Mutations in a minibinder against a hotdog fold thioesterase

The target, a hotdog fold thioesterase from Alphaproteobacteria: MSRMPSLAEVNAFFEEAFPGSGARPVITGMREDEAVARLEAGPQHLRPGNYVSGPTQMSLADTVTYVAIFTRIGITPMTVTTSLNMTFLRPLIADVVIAKASLLTLGRTLAVAEVEIRGEDSARPASHAVVTYAIPRKD

The starting minibinder: DDTETLKVITITDPDVKITAEITRSDGTYTVNIEAEIDDPDDEEIAREARKDFFLLLQLLEYFFNQ

A model of the two together, with the target as the first chain:
Amino acid sequence: MSRMPSLAEVNAFFEEAFPGSGARPVITGMREDEAVARLEAGPQHLRPGNYVSGPTQMSLADTVTYVAIFTRIGITPMTVTTSLNMTFLRPLIADVVIAKASLLTLGRTLAVAEVEIRGEDSARPASHAVVTYAIPRKD
Amino acid sequence: DDTETLKVITITDPDVKITAEITRSDGTYTVNIEAEIDDPDDEEIAREARKDFFLLLQLLEYFFNQ
Repeated sequence: MSRMPSLAEVNAFFEEAFPGSGARPVITGMREDEAVARLEAGPQHLRPGNYVSGPTQMSLADTVTYVAIFTRIGITPMTVTTSLNMTFLRPLIADVVIAKASLLTLGRTLAVAEVEIRGEDSARPASHAVVTYAIPRKD
Repeated sequence: DDTETLKVITITDPDVKITAEITRSDGTYTVNIEAEIDDPDDEEIAREARKDFFLLLQLLEYFFNQ
């Protein structure tokens, strides 16, 4: 029995938890300790010149970290972000944004991930984050 | 030393305090968000912390759209 949820299960979880959000990210990849999200950038994500906003990137980093945690302990809605540190390395100009989270540590009460965010056609990341989650101790 | 703080935004509730700090160093921007959560094991407090986190992102969106 696999403890890792399927892509379909995770994406359905987000549809139920955040209904009516038209241009939300889709989880397109999961493997142990890793998650990948894809966002088709719409008007609400963009600034003039087709620049993807900083807060859009921060939200995406938070979401993909959440999913990376799911790869190890299943869908756990009760986790909460305690820290997010994002560095904007270069402007992000893209119609499609890719975020990849990799867990650096997962303990009983704490998870830390790093996230790279880039345009779909760019080899270089536009931003990098370290994200920390508290995992509630509910057995 | 050559790090400049551009903006600090804090949301404070009785059990949650979340601070975003926007800094710039040598042309590179960093946003650091830190949450002080009294009891993350408490379901209601954790839910409030998540709400405050997303509210903070909305406030940052407003700042960036100025």

All structures and changes in binding described here were computed from modelled interfaces, and none was measured.

1. The first variant was P40V+R50K+F64I. Binder P40 lay against target A134, R50 hydrogen-bonded to the backbone of target P77 and T79, and F64 rested on target P55. The variant ranked better and became the working design. V40 added target V80 to its contacts, K50 kept the T79 bond and met target M78, and I64 only grazed the surface. Extra nonpolar packing may have outweighed the losses, although no mutation could be credited separately.

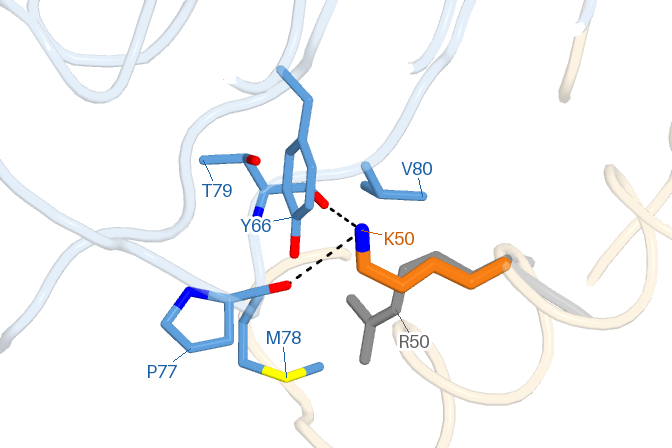
R50K beside target P77, M78, T79 and V80, with the old side chain gray, the new one orange and target residues blue. These views use one predicted model apiece and draw its polar contacts as dashes; a bond that most other predictions lack is treated as absent in the text.

2. In E21L+D41N+E61K, binder E21 had no lasting partner, D41 touched target R137 and bonded to its backbone, and E61 lay against target P55. Predicted binding was essentially unchanged, and the working design was retained. L21 found no steady contact, N41 preserved the bond, and K61 still met P55. None of these acidic charges seemed essential.

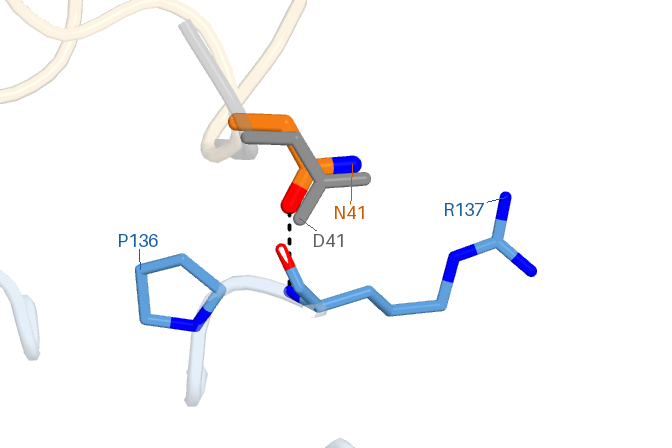
D41N beside target P136 and R137.

3. A46V+L57I+E61Y altered the binder helix, where A46 grazed target M78 and V80, L57 touched target M58 and S59, and E61 met target P55. The predicted effect was positive, and the mutations were carried forward. V46 settled against M78 and V80, I57 against P55 and M58, and Y61 against target R47 and S53. The larger side chains at 46 and 61 plausibly covered surface that had been underused.

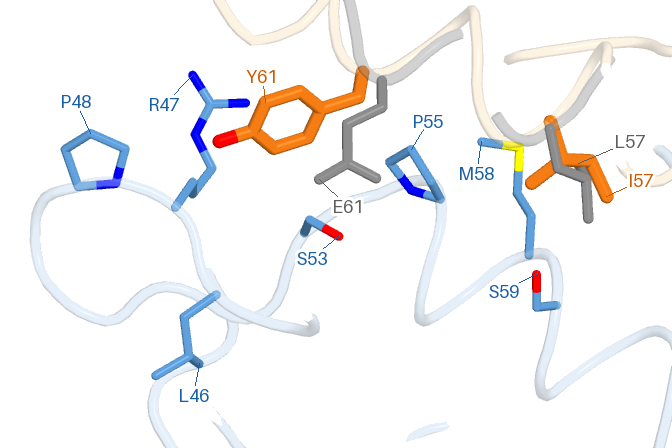
E61Y and L57I near target R47, S53, P55 and M58.

4. V31F+F53L replaced binder V31, which sat against target M58 and F88, and binder F53, which covered target T81 and L84. The variant ranked far worse and was dropped. F31 kept the same partners, but L53 no longer reached L84. A gap left by the smaller leucine, crowding by the new ring at 31, or both could have been responsible.

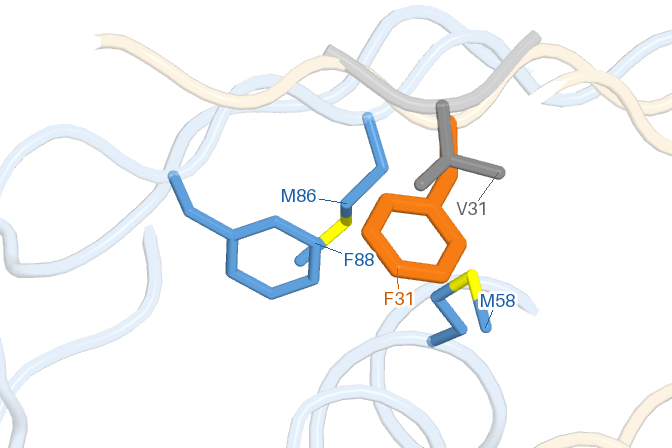
V31F among target M58, M86 and F88.

5. Next came A35M+I57K+Y61A. Binder A35 paired with the backbone of target T82, I57 touched target P55 and M58, and Y61 covered target R47 and S53. The combination was predicted to diminish binding sharply and was not kept. M35 preserved the pairing and K57 formed a salt bridge with target D62, while A61 reached only P55. The bridge probably could not repay the loss of the tyrosine and the cost of placing a charge against nonpolar surface.

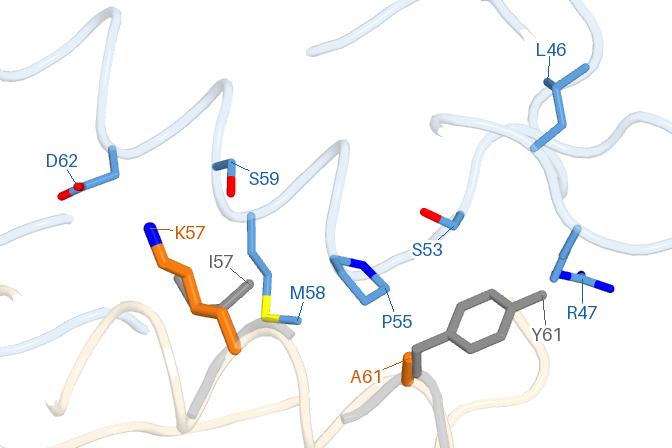
I57K and Y61A near target R47, S53, P55, M58 and D62.

6. V31W+N32D+F53L changed binder V31, beside target M58 and F88, N32, hydrogen-bonded to target N85, and F53, against target T81 and L84. It ranked far worse than the working design. The binder could not be placed reliably, so no contacts were available to explain the result. Excess bulk at 31 and a missing ring at 53 were possible causes, as in variant 4.

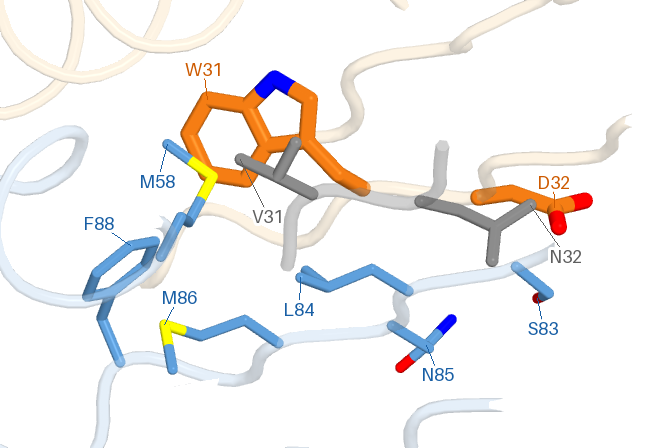
V31W and N32D laid onto the earlier design's pose, near target M58, N85, M86 and F88.

7. Before N32E+I37P+D41E, binder N32 bonded to target N85, I37 leaned on target V80, and D41 bonded to the backbone of target R137. The predicted effect was strongly negative, and the variant was set aside. Its position on the target was uncertain. Proline lacks an amide hydrogen and fits poorly in most strands, so it may have distorted the one that paired with the target.

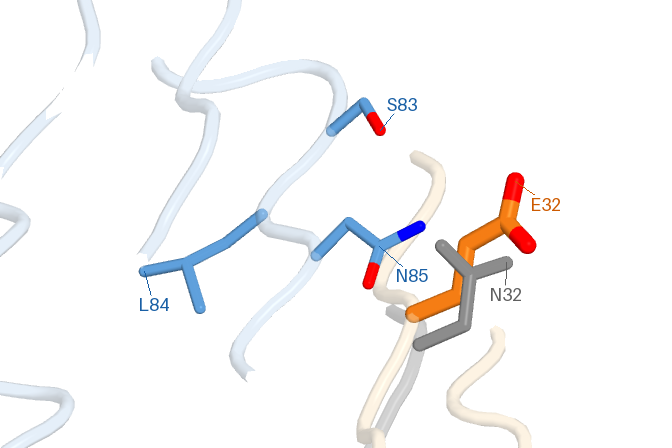
N32E beside target S83, L84 and N85.

8. V40Y+F53A+I64W involved binder V40, against target A134, F53, against target T81 and L84, and I64, whose backbone bonded to target R47. This variant ranked far worse and was discarded. No dependable binding geometry emerged. Stripping the ring from 53 may have left a cavity, and the large aromatics may have crowded the loops.

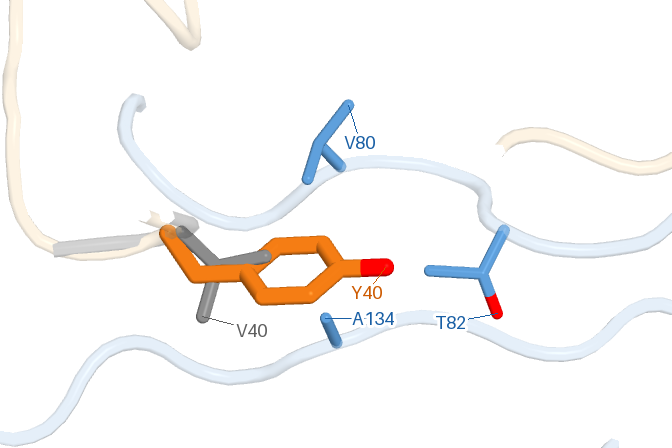
V40Y near target V80, T82 and A134.

9. T30H+N65E replaced binder T30, hydrogen-bonded to target T87, and N65, which only brushed target R47. The ranking hardly moved, and the working design stood. H30 kept the bond and also lay against T87, while E65 remained marginal. The new acid formed no salt bridge with R47, which suggested that an opposite charge nearby was not enough to help.

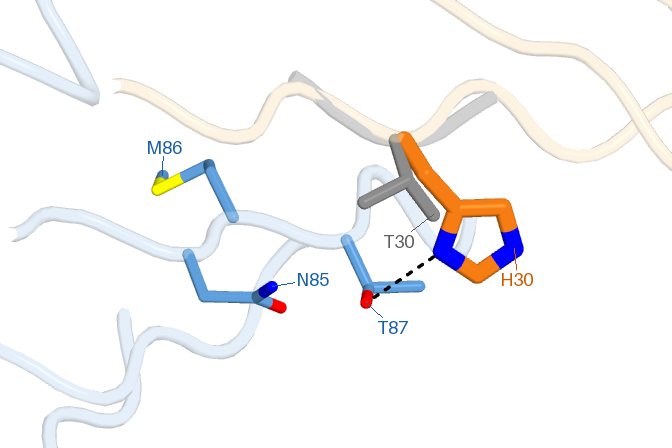
T30H beside target N85, M86 and T87.

10. In I57V+N65K, binder I57 had touched target P55 and M58, and N65 had skimmed target R47. The pair was predicted to boost binding and entered the working design. V57 kept only P55, and the backbone of K65 bonded to R47. Binder F53 also regained target D62, and binder Q66 formed a backbone bond with target G54. The smaller valine may have let the helix and tail seat more closely, though its share could not be separated from the lysine's.

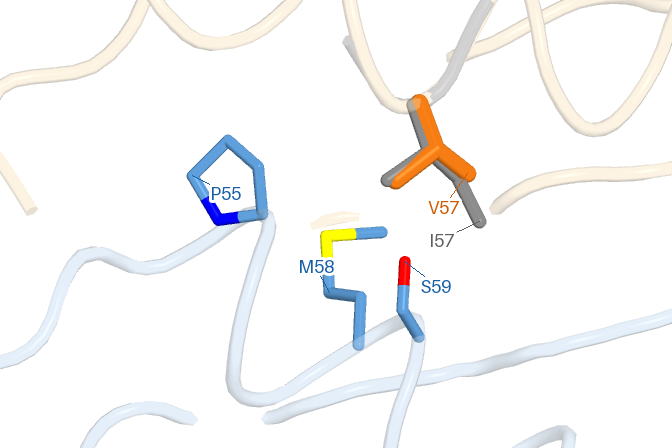
I57V beside target P55, M58 and S59.

11. F53T+Q58Y+Q66L followed. Binder F53 covered target D62, T81 and L84, Q58 grazed target S59, and Q66 bonded through its backbone to target R47 and G54 while touching target F88. The variant ranked far worse and was not adopted. Neither T53 nor Y58 held a stable contact, L66 lost the G54 bond, and binder Y61 and I64 let go of R47. Both the vacated site at 53 and the loosened tail were likely contributors.

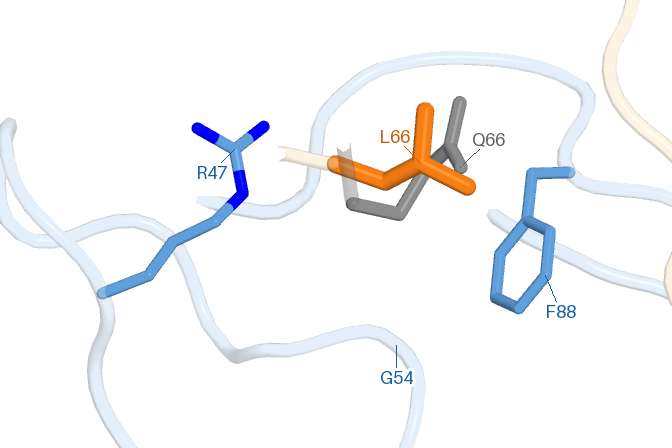
Q66L near target R47, G54 and F88.

12. D41T+A49V+I64L acted on binder D41, bonded to the backbone of target R137, A49, just within reach of target V80, and I64, in contact with target R47 and P55. A large negative effect was predicted, leaving the working design unchanged. V49 met V80 more fully, but T41 and L64 lost their hydrogen bonds, as did binder K65. The added packing apparently could not compensate for weaker anchoring at both ends of the helix.

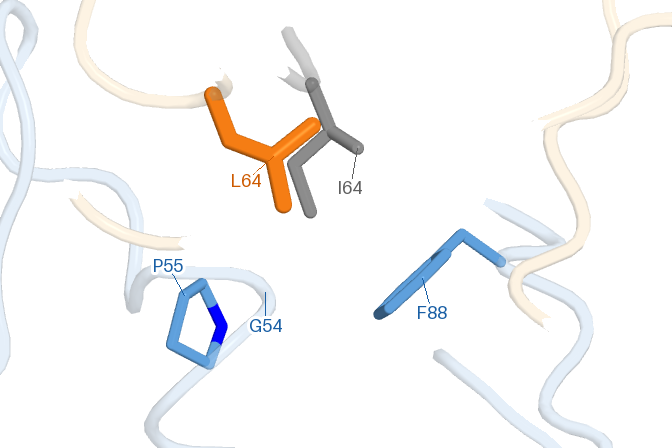
I64L near target G54, P55 and F88.

13. For E43L+V57H+K65R, the existing contacts were binder E43 with target M78, V57 with target P55, and the K65 backbone with target R47. The set ranked far worse and was dropped. L43 still touched M78, but H57 shifted to target M58 and S59, R65 lost the backbone bond, and binder F53 lost target D62 and L84. The bulkier, more polar histidine may have displaced the helix.

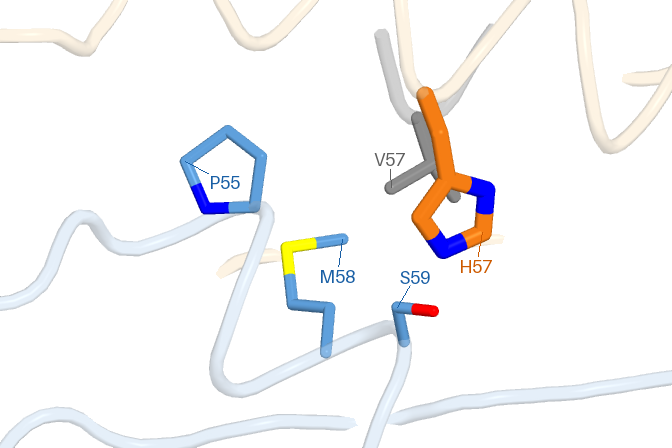
V57H beside target P55, M58 and S59.

14. A35V+V46M enlarged binder A35, paired with target T82, and V46, which lay against target M78 and V80. The variant ranked worse, so neither mutation was kept. V35 additionally reached target T81 and M46 reached target P136, while binder V40 lost target A134. The extra bulk may have pushed the neighbouring binder loop aside.

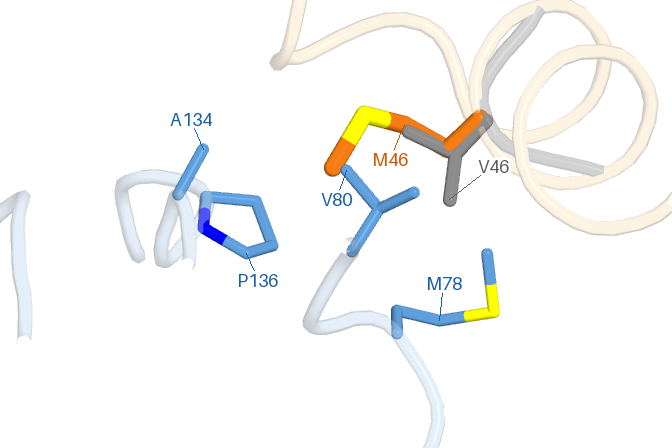
V46M among target M78, V80, A134 and P136.

15. I33W+K65E+Q66M changed both strand and tail. Binder I33 touched target M58 and paired with target L84, K65 bonded to target R47, and Q66 held target R47, G54 and F88. Binding was predicted to diminish greatly, and the working design stayed. W33 spread across target T81 to L84, E65 kept its backbone bond, and M66 retained only F88. Binder N32 and E34 lost their hydrogen bonds, suggesting a disturbed strand as well as a looser tail.

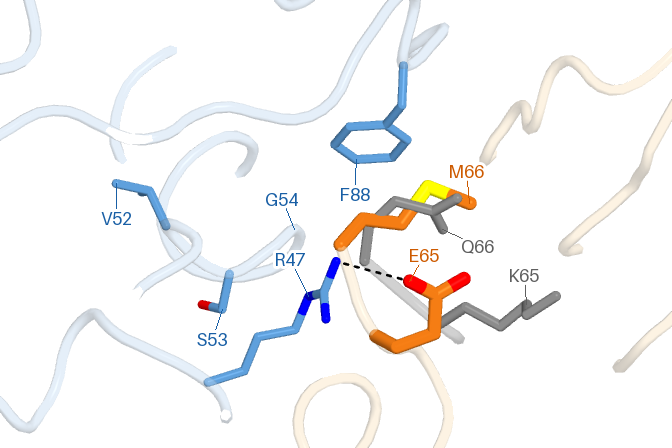
Q66M and K65E near target R47, G54 and F88.

16. E34N+A49M+Q66I replaced binder E34, bonded to target S83, A49, which skimmed target V80, and Q66, beside target R47, G54 and F88. It ranked far worse and was set aside. N34 kept its bond and M49 lay against V80, but I66 lost R47, and binder T30, I37 and V40 lost their contacts. The long methionine may have competed with I37 for room at V80.

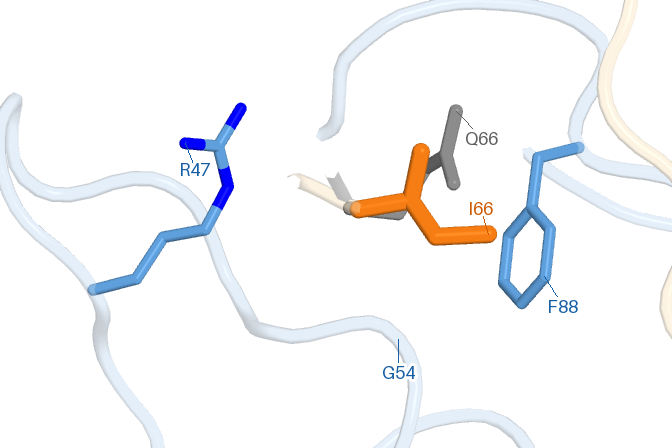
Q66I near target R47, G54 and F88.

17. E34D+K50H shortened binder E34, bonded to target S83, and K50, which touched target V80 and bonded to the backbone of target P77 and T79. The predicted effect was strongly negative, and the pair was not retained. D34 still bonded to S83, whereas H50 kept T79 and V80 but missed P77. Binder Q66 also lost target R47. Insufficient reach at either mutated position may have strained the fit.

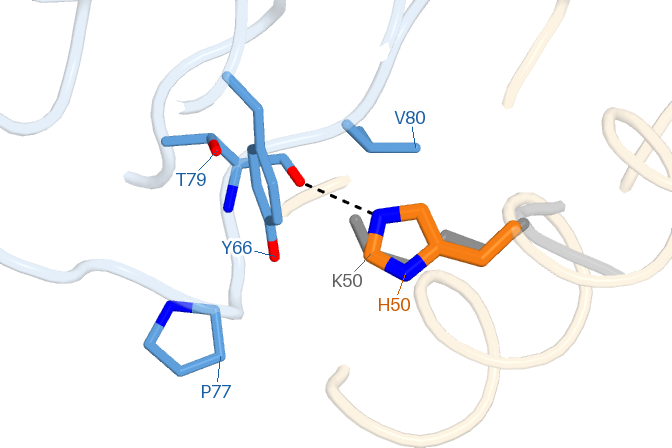
K50H near target Y66, P77, T79 and V80.

18. In D41Y+L60V, binder D41 had bonded to the backbone of target R137, and L60 had rested on target M58. The variant ranked far worse than the working design. Y41 kept the bond and added contact with target P136 and R137, but V60 scarcely reached M58, and binder Y61 and I64 lost their bonds to target R47. Thinner packing on M58 or displacement by the tyrosine could have accounted for the decline.

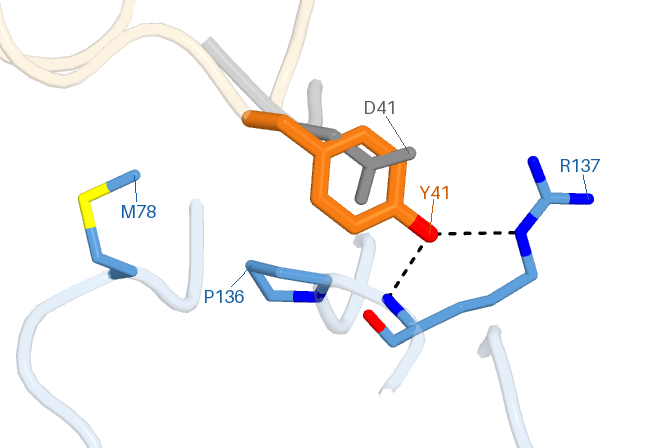
D41Y near target M78, P136 and R137.

The best design overall was variant 10, which carried P40V+A46V+R50K+L57V+E61Y+F64I+N65K relative to the start. It ranked far better than the starting minibinder, and its interface was predicted with confidence.

Its sequence: DDTETLKVITITDPDVKITAEITRSDGTYTVNIEAEIDDVDDEEIVREAKKDFFLLVQLLYYFIKQ

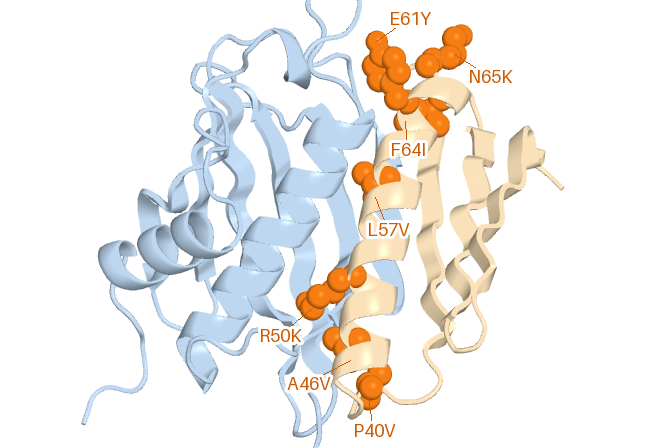
The final complex, with the target pale blue, the binder pale orange and the side chains that differ from the start as orange spheres.

The predictions favored a binder strand whose backbone at 29, 31, 33 and 35 paired with target F88, M86, L84 and T82, with a helix packed alongside. Because mutations always came in groups, the preferences at single positions remained inferences. On the binder strand, they pointed to compact nonpolar V31, I33, A35 and I37, alternating with polar T30, N32 and E34 that bonded to target T87, N85 and S83.

On the binder helix, the favored set was valine at 46 against target M78 and V80, lysine at 50 reaching the backbone of target P77 and T79, and phenylalanine at 53 over target D62, T81 and L84. Further along, it was a small branched residue at 57 on target P55, leucine at 60 on target M58, and tyrosine at 61 against target R47 and S53. At one end, binder V40 met target A134 and aspartate or asparagine at 41 bonded to target R137. At the other, the backbone of binder I64, K65 and Q66 held target R47 and G54.

The predictions disfavored every variant that replaced binder F53 or Q66, put an aromatic at 31 or 33, enlarged 35 or 49, shortened 34, or placed a polar or charged residue at 57. Added bulk was best avoided wherever it gained local contact at the expense of neighbouring packing or the bonds at either end of the helix.